# Mutational analysis of a minibinder against a DUF6575 protein

The target was a DUF6575 domain-containing protein from Chloroflexota. Its site spanned strands and loops, with aromatic side chains set among charged ones.

Target sequence: MLSEIKGTLLPKPPLRRLSLDLVLDYYDRPRILLERDPEGQLYLVWWSDEDGDLERWICLPLGKSRLLAISSGAMSPREAMDNPEDGYLLAVDTDTTDTIVRAVKTTTAAFPQDALPRPEATLIIPMPVSL

Starting binder, 63 residues: MSPEIRERRRQHAEMKAFLEREAARGNEEAARLLRIVERGKNVDSPSFDRLLRKRDRLKREVA

Co-folded model of the target and the binder:
């Protein structure tokens, strides 16, 4: 059972339909992705856990400099999540149709450690990614 | 096949077997994790590492 995430529950999810930029990890299906909202805001989209028909994702807004720091190995994804540019990340729950059923502004402190990347793990991002 | 990939494939098989045994004993968390673990086989995935860590947490709770 997915536990409730502490944070500011958004009355409407701030994410509209995200469009796929790149798949970065695939276990059985895409589990780490780069996606954009209709305004062009880039997100690192990170599978956290699932239970039944509900999936929980971390969505981290990324600016250009943060994307480059991650792709070069200068910053791990964990560092970026622990120190978000905007002061938050999103916990997003989706159903089997990828419809957002809940979105919460929160921090990594709200997640169990096994939902987060290891602090020193790097993420390979094939460049260039259009900014 | 690299020794690292061979070890991760062994870990995947061991994790699956552990979850199968615990699910058979009625552990619902084990059954939940088993349904995720059995759908994939890409051991070179950061998500595989997270599944191993979820299994390790379950092992501590069962012990």
């Amino acid at each position: 059972m997915l536990s409730e995430i502490k944070g500011t529950l958004l009355p409407k999810p701030p994410l509209r339909r995200l469009s796929l930029d790149l798949v970065l990890d695939y276990y059985d299906r895409p589990r780490i992705l780069l996606e954009r909202d209709p305004e062009g805001q880039l997100y690192l989209v990170w599978w956290s856990d699932e239970d039944g028909d509900l999936e929980r994702w971390i969505c981290l807004p990324l600016g250009k400099s943060r994307l480059l720091a991650i792709s070069s190995g200068a910053m791990s994804p964990r560092e970026a999540m622990d120190n978000p540019e905007d002061g938050y990340l999103l916990a997003v729950d989706t159903d089997t149709t990828d419809t957002i059923v809940r979105a919460v502004k929160t921090t990594t402190a709200a997640f169990p450690q096994d939902a987060l990347p290891r602090p020193e793990a790097t993420l390979i991002i094939p460049m260039p990614v259009s900014l | 096949m690299s020794p690292e990939i061979r070890e991760r494939r062994r870990q995947h098989a061991e994790m699956k077997a552990f979850l199968e045994r615990e699910a058979a004993r009625g552990n619902e968390e084990a059954a939940r994790l088993l349904r995720i673990v059995e759908r994939g086989k890409n051991v070179d995935s950061p998500s595989f590492d997270r599944l191993l860590r979820k299994r390790d947490r379950l092992k501590r709770e069962v012990a």

In the starting complex, binder helices 1 to 3 and the loop before helix 3 gathered around target Y27. Helix 3 also lay against target W46, W47 and the loop from Q113 to R118. All structures were computed, and each change in binding reflects a model's assessment of the predicted interface, not a measurement.

## K54R

The K54R mutant was a poorer predicted binder than the starting design, which remained the current lead. In helix 3, the lysine had formed salt bridges with target D49 and D114. Arginine kept only the bridge to D49, and binder H12 stopped resting against target Y27. The broader guanidinium group may have fitted less well between the carboxylates.

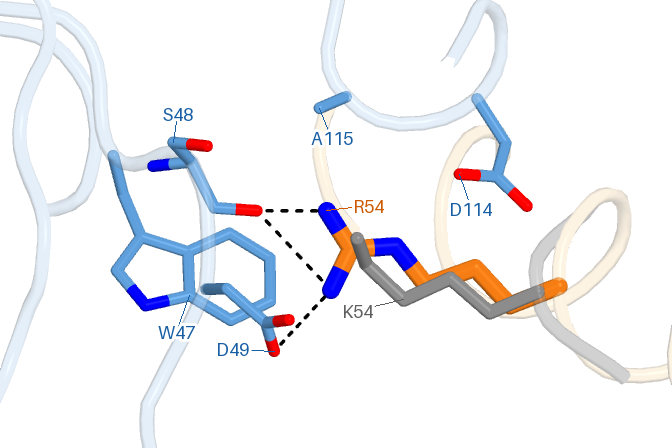
K54R near target W47, D49 and D114, with the old side chain gray, the new one orange and target residues blue. Throughout, dashed lines are the polar contacts of just the one model drawn; the text counts only contacts that most of the models share.

## R50M

R50M gave a better predicted binder and became the current lead. The helix 3 arginine had lain against target W46 and W47 and hydrogen-bonded to the W47 backbone. Methionine touched target W47, S48, A115, L116 and P117. A flexible, uncharged chain probably suited this largely nonpolar patch, outweighing the loss of both that hydrogen bond and the salt bridge from binder K54 to target D114.

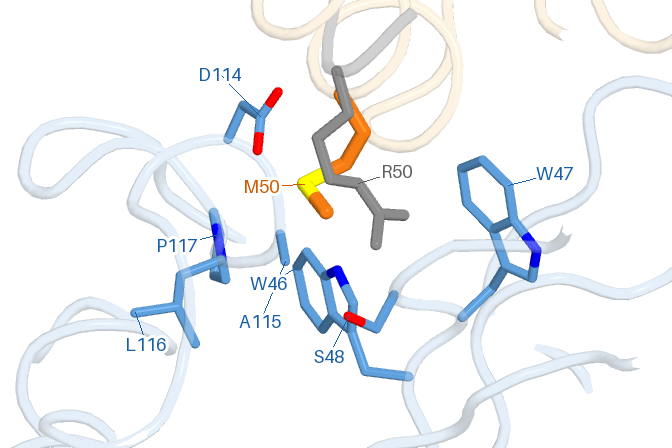
R50M beside target W46, W47, A115, L116 and P117.

## S47I

Adding S47I produced a better predicted binder, making R50M/S47I the current lead. Serine, early in helix 3, had hydrogen-bonded to target D25 and touched R31. Isoleucine gave up the hydrogen bonding and nestled among target Y27, R31, I32 and W47. Covering this hydrophobic surface was apparently worth more than the polar contact.

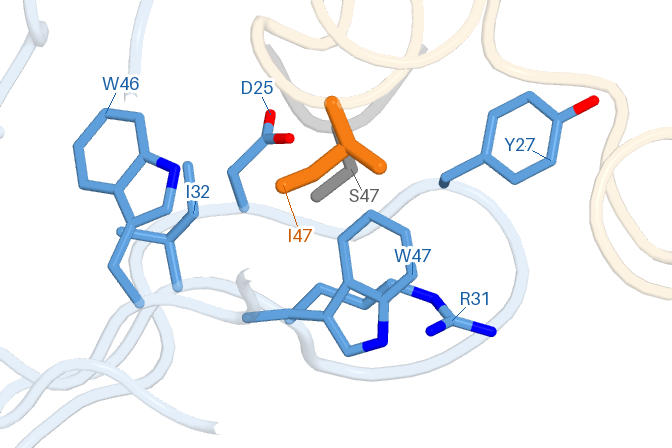
S47I among target D25, Y27, R31, I32 and W47.

## I5E

The I5E mutant was comparable to the current lead in predicted binding and was not kept. Neither side chain at this helix 1 position made lasting contact with the target, which likely explains why the added charge was tolerated.

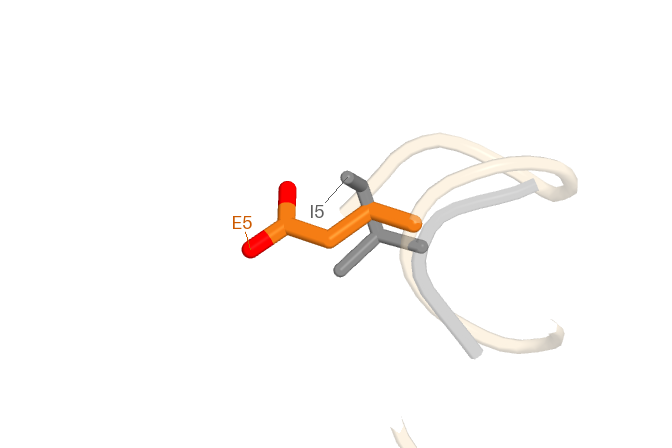
I5E, with no target residue near enough to show.

## R9E

R9E left predicted binding essentially unchanged and was set aside. Both arginine and glutamate, also in helix 1, lacked a stable target partner, so the charge reversal presumably had little to act on.

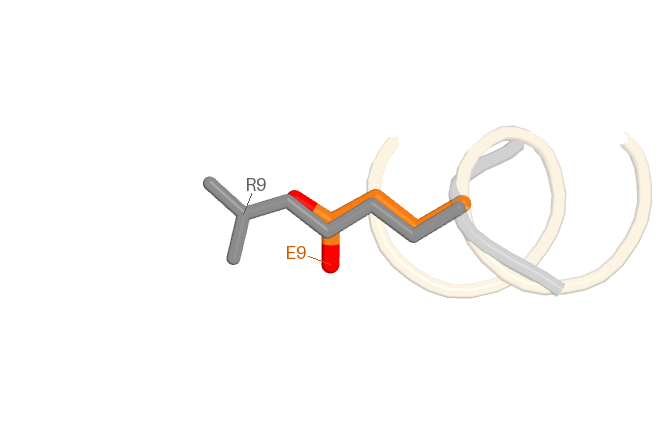
R9E, with no target residue in drawing range.

## D44M

D44M yielded a similar predicted binder and was not adopted. Neither aspartate nor methionine engaged the target from this loop position. A backbone hydrogen bond appeared between binder K41 and target Y27, without evident benefit.

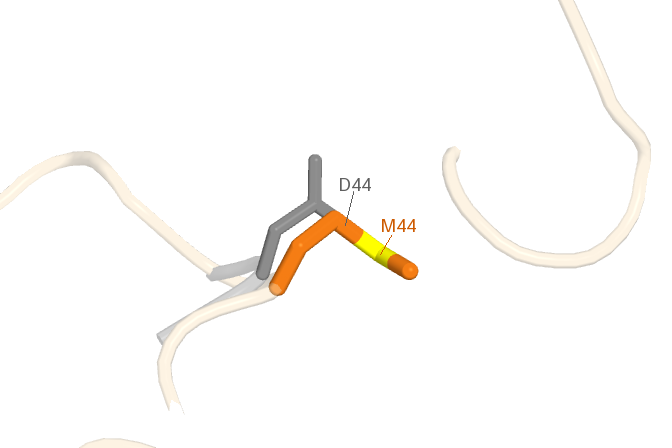
D44M, with no target residue close enough to appear.

## E29R

The E29R mutant roughly matched the current lead in predicted binding and was not retained. Glutamate in helix 2 had only grazed target M1, whereas arginine formed a salt bridge with target D49 and a hydrogen bond to the E50 backbone. Binder R32 lost those same interactions, suggesting that one arginine had merely replaced another.

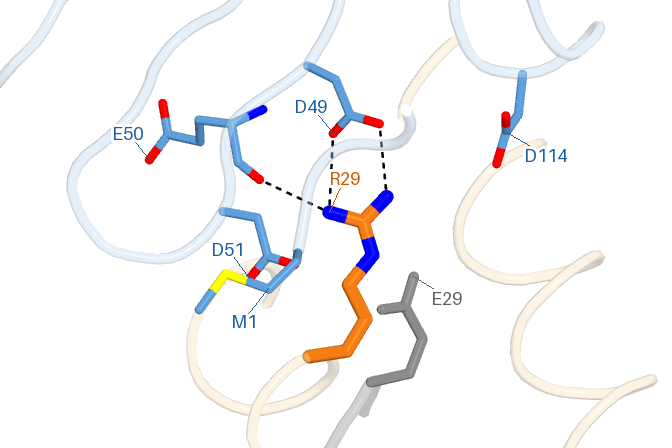
E29R near target M1, D49 and E50.

## G40R

G40R made a poorer predicted binder and was discarded. The loop glycine had hydrogen-bonded through its backbone to target Y27, while arginine found no lasting partner. Binder H12 and V37 also lost their hydrogen bonds to that tyrosine. Glycine permits backbone angles that other residues disfavor, so the mutation may have distorted the turn around target Y27.

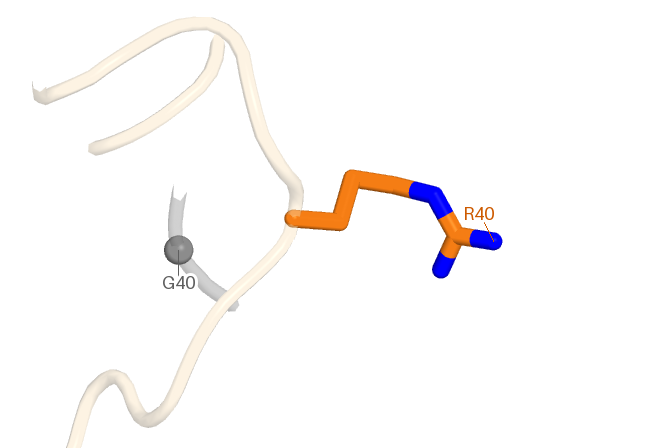
G40R, with the old binder overlaid on the new pose and no target residue near enough to draw.

## N42V

N42V was a poorer predicted binder than the current lead and was dropped. The loop asparagine had hydrogen-bonded to the backbone of target Y26. Valine touched target Y26 and Y27 and kept the backbone bond to Y27, but its side chain cannot form hydrogen bonds. Binder V37 and S45 also lost contact with target Y27, so the amide probably helped position this segment.

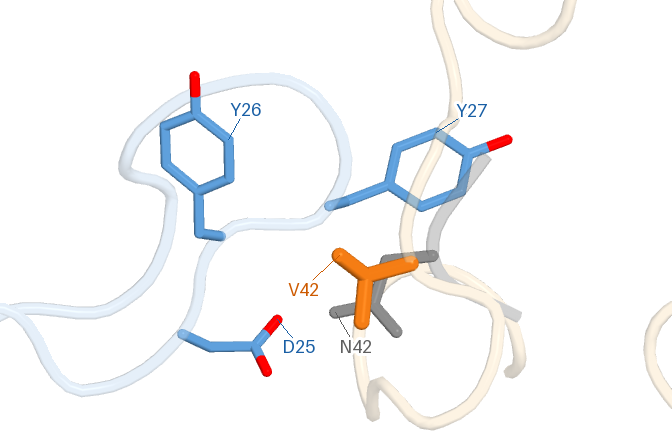
N42V alongside target D25, Y26 and Y27.

## P46A

With P46A, predicted binding stayed about level, and the current lead stood. Proline at the start of helix 3 had rested on target I32 and W46. Alanine lost the I32 contact but gained a backbone hydrogen bond to target D25, plausibly through the amide hydrogen that proline lacks. These changes may have cancelled.

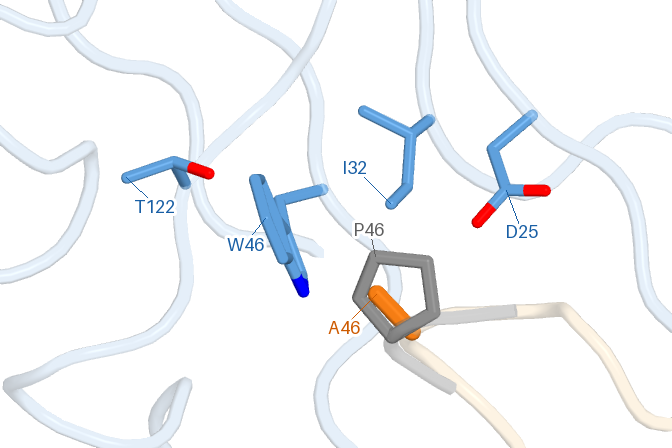
P46A near target D25, I32 and W46.

## H12W

H12W gave a comparable predicted binder and was not carried forward. Histidine in helix 1 had both leaned on target Y27 and hydrogen-bonded to it. Tryptophan, which also has a ring NH, kept only the hydrogen bond, and that appeared sufficient.

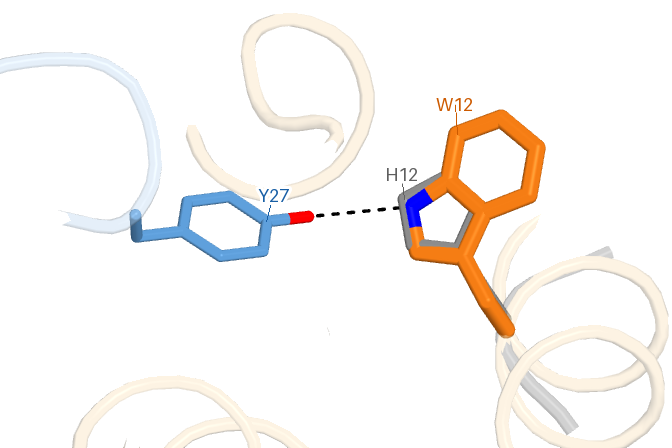
H12W next to target Y27.

## R57Q

The R57Q mutant was neither a better nor a poorer predicted binder and was not kept. Arginine in helix 3 had lain against target D114 and formed a salt bridge with it, while glutamine scarcely reached it. This ion pair seemed dispensable, although a new hydrogen bond from binder R53 to the target P117 backbone may have compensated.

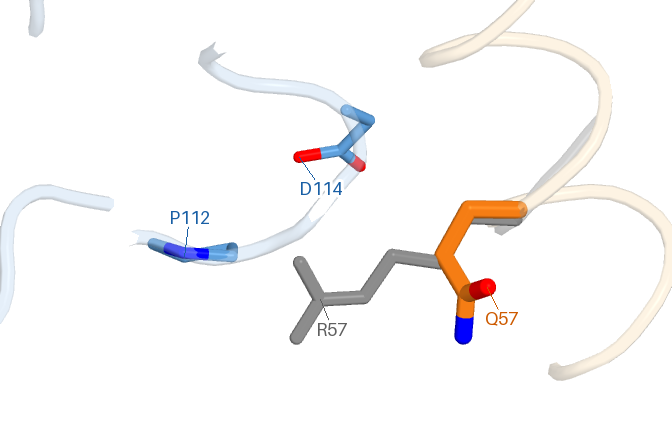
R57Q near target P112 and D114.

## D49I

D49I made little difference to predicted binding and was set aside. The binder's helix 3 aspartate had formed a salt bridge with target R118, and isoleucine lay against that arginine instead. Because arginine offers a hydrocarbon stem as well as a charge, either contact may have served.

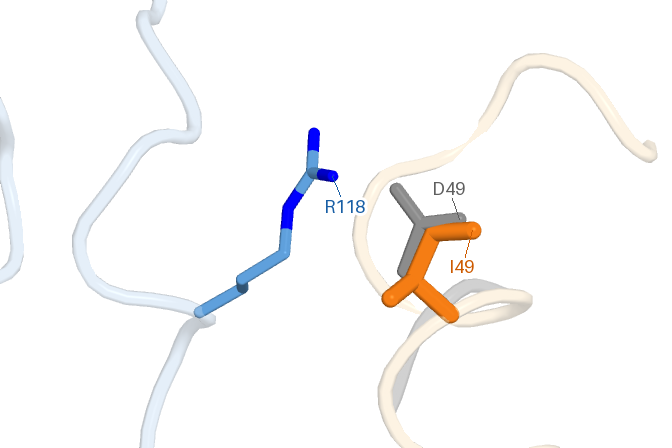
Binder mutation D49I beside target R118.

## L51Y

L51Y was a far poorer predicted binder and was rejected. Leucine in helix 3 had contacted both target Y27 and W47. Tyrosine kept only W47, and binder K54 lost its own contact with that tryptophan. The larger, rigid ring probably could not fit the space between the target's aromatic side chains.

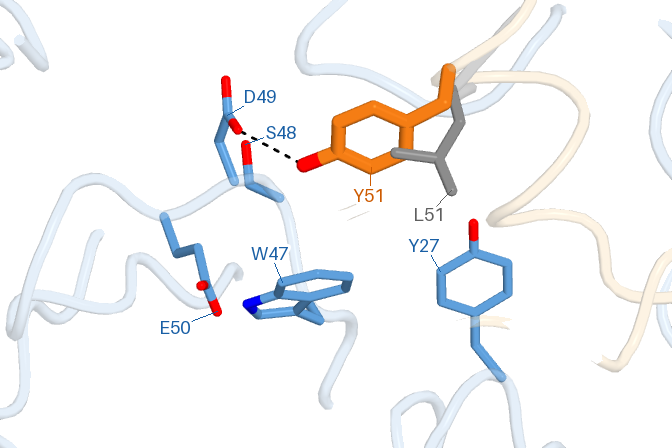
L51Y with target Y27, W47 and E50.

## I47L

I47L produced a poorer predicted binder, so isoleucine stayed. Leucine still touched target Y27, R31 and W47 but missed I32, and binder S45 and F48 no longer rested on target Y27. Since the two side chains are isomers, the result pointed to shape, with branching near the backbone apparently fitting better.

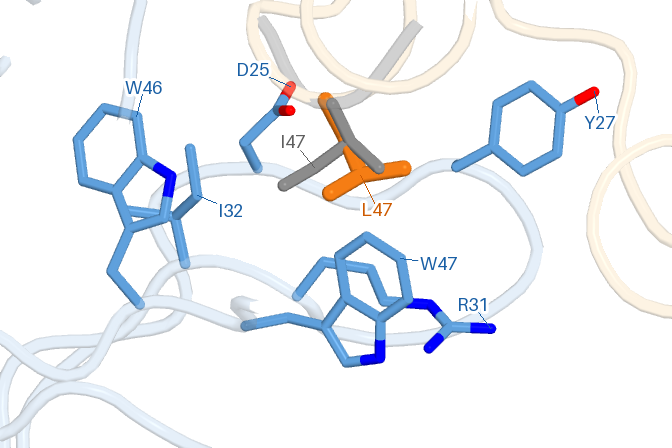
I47L among target Y27, R31, I32 and W47.

## V37F

The V37F mutant was a poorer predicted binder and was not adopted. This helix 2 position kept its backbone hydrogen bond to target Y27. However, binder H12 lost its hydrogen bond to that tyrosine, binder S45 lost its contact with it, and binder L51 separated from target W47. The bulky ring may have displaced neighboring parts of the binder.

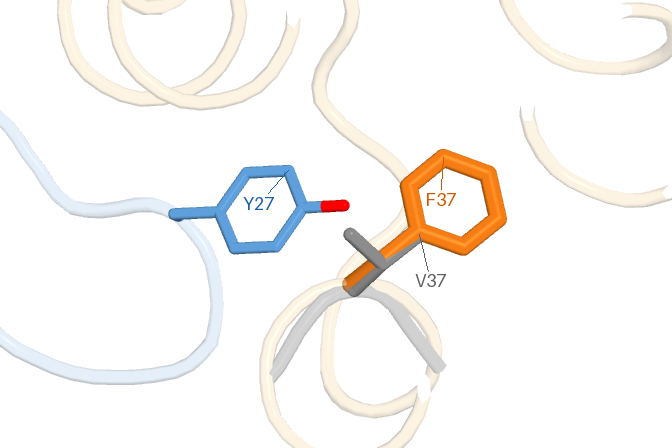
V37F near target Y27.

## R57M

R57M was about equal to the current lead as a predicted binder and was not retained. Methionine stayed against target D114 without the salt bridge, and binder R53 lost its hydrogen bond to the target L116 backbone. Together with R57Q, this suggested that binder position 57 did not need a charge.

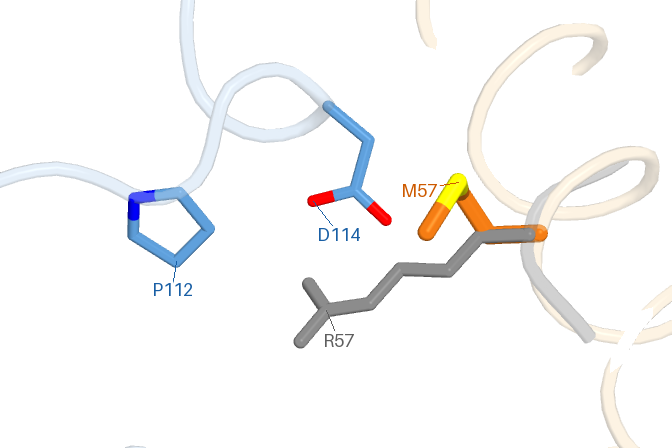
R57M beside target P112 and D114.

## Final design

The best design was R50M/S47I, a far better predicted binder than the starting design, with a confidently modelled interface.

Final sequence: MSPEIRERRRQHAEMKAFLEREAARGNEEAARLLRIVERGKNVDSPIFDMLLRKRDRLKREVA

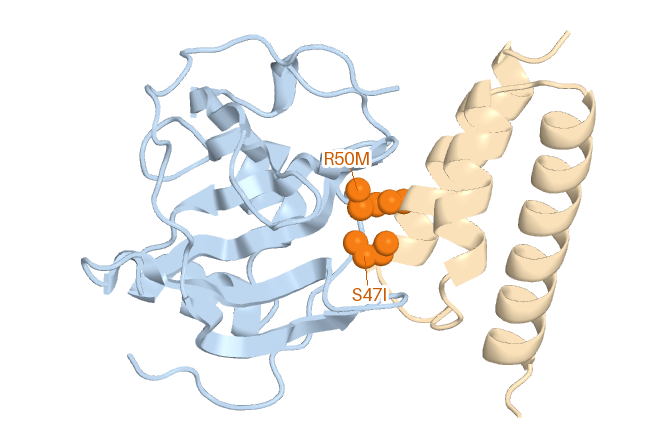
The final complex, with the target pale blue, the binder pale orange and the R50M/S47I side chains as orange spheres.

## What the predictions favored

The predictions favored a closely fitted nonpolar face on binder helix 3. Isoleucine at position 47 spanned target Y27, I32 and W47, methionine at 50 lay between target W46 and the A115 to P117 loop, and leucine at 51 joined target Y27 and W47. Around target Y27, they favored glycine at binder position 40, a hydrogen-bonding asparagine at 42 and a compact valine at 37. Lysine was preferred to arginine at binder position 54, facing target D49 and D114.

Binder positions 5, 9, 12, 29, 44, 46, 49 and 57 tolerated the mutations tried, without predicted gain. The changes to avoid in the binder were tyrosine at 51 above all, followed by phenylalanine at 37, arginine at 40, valine at 42 and even the conservative I47L and K54R.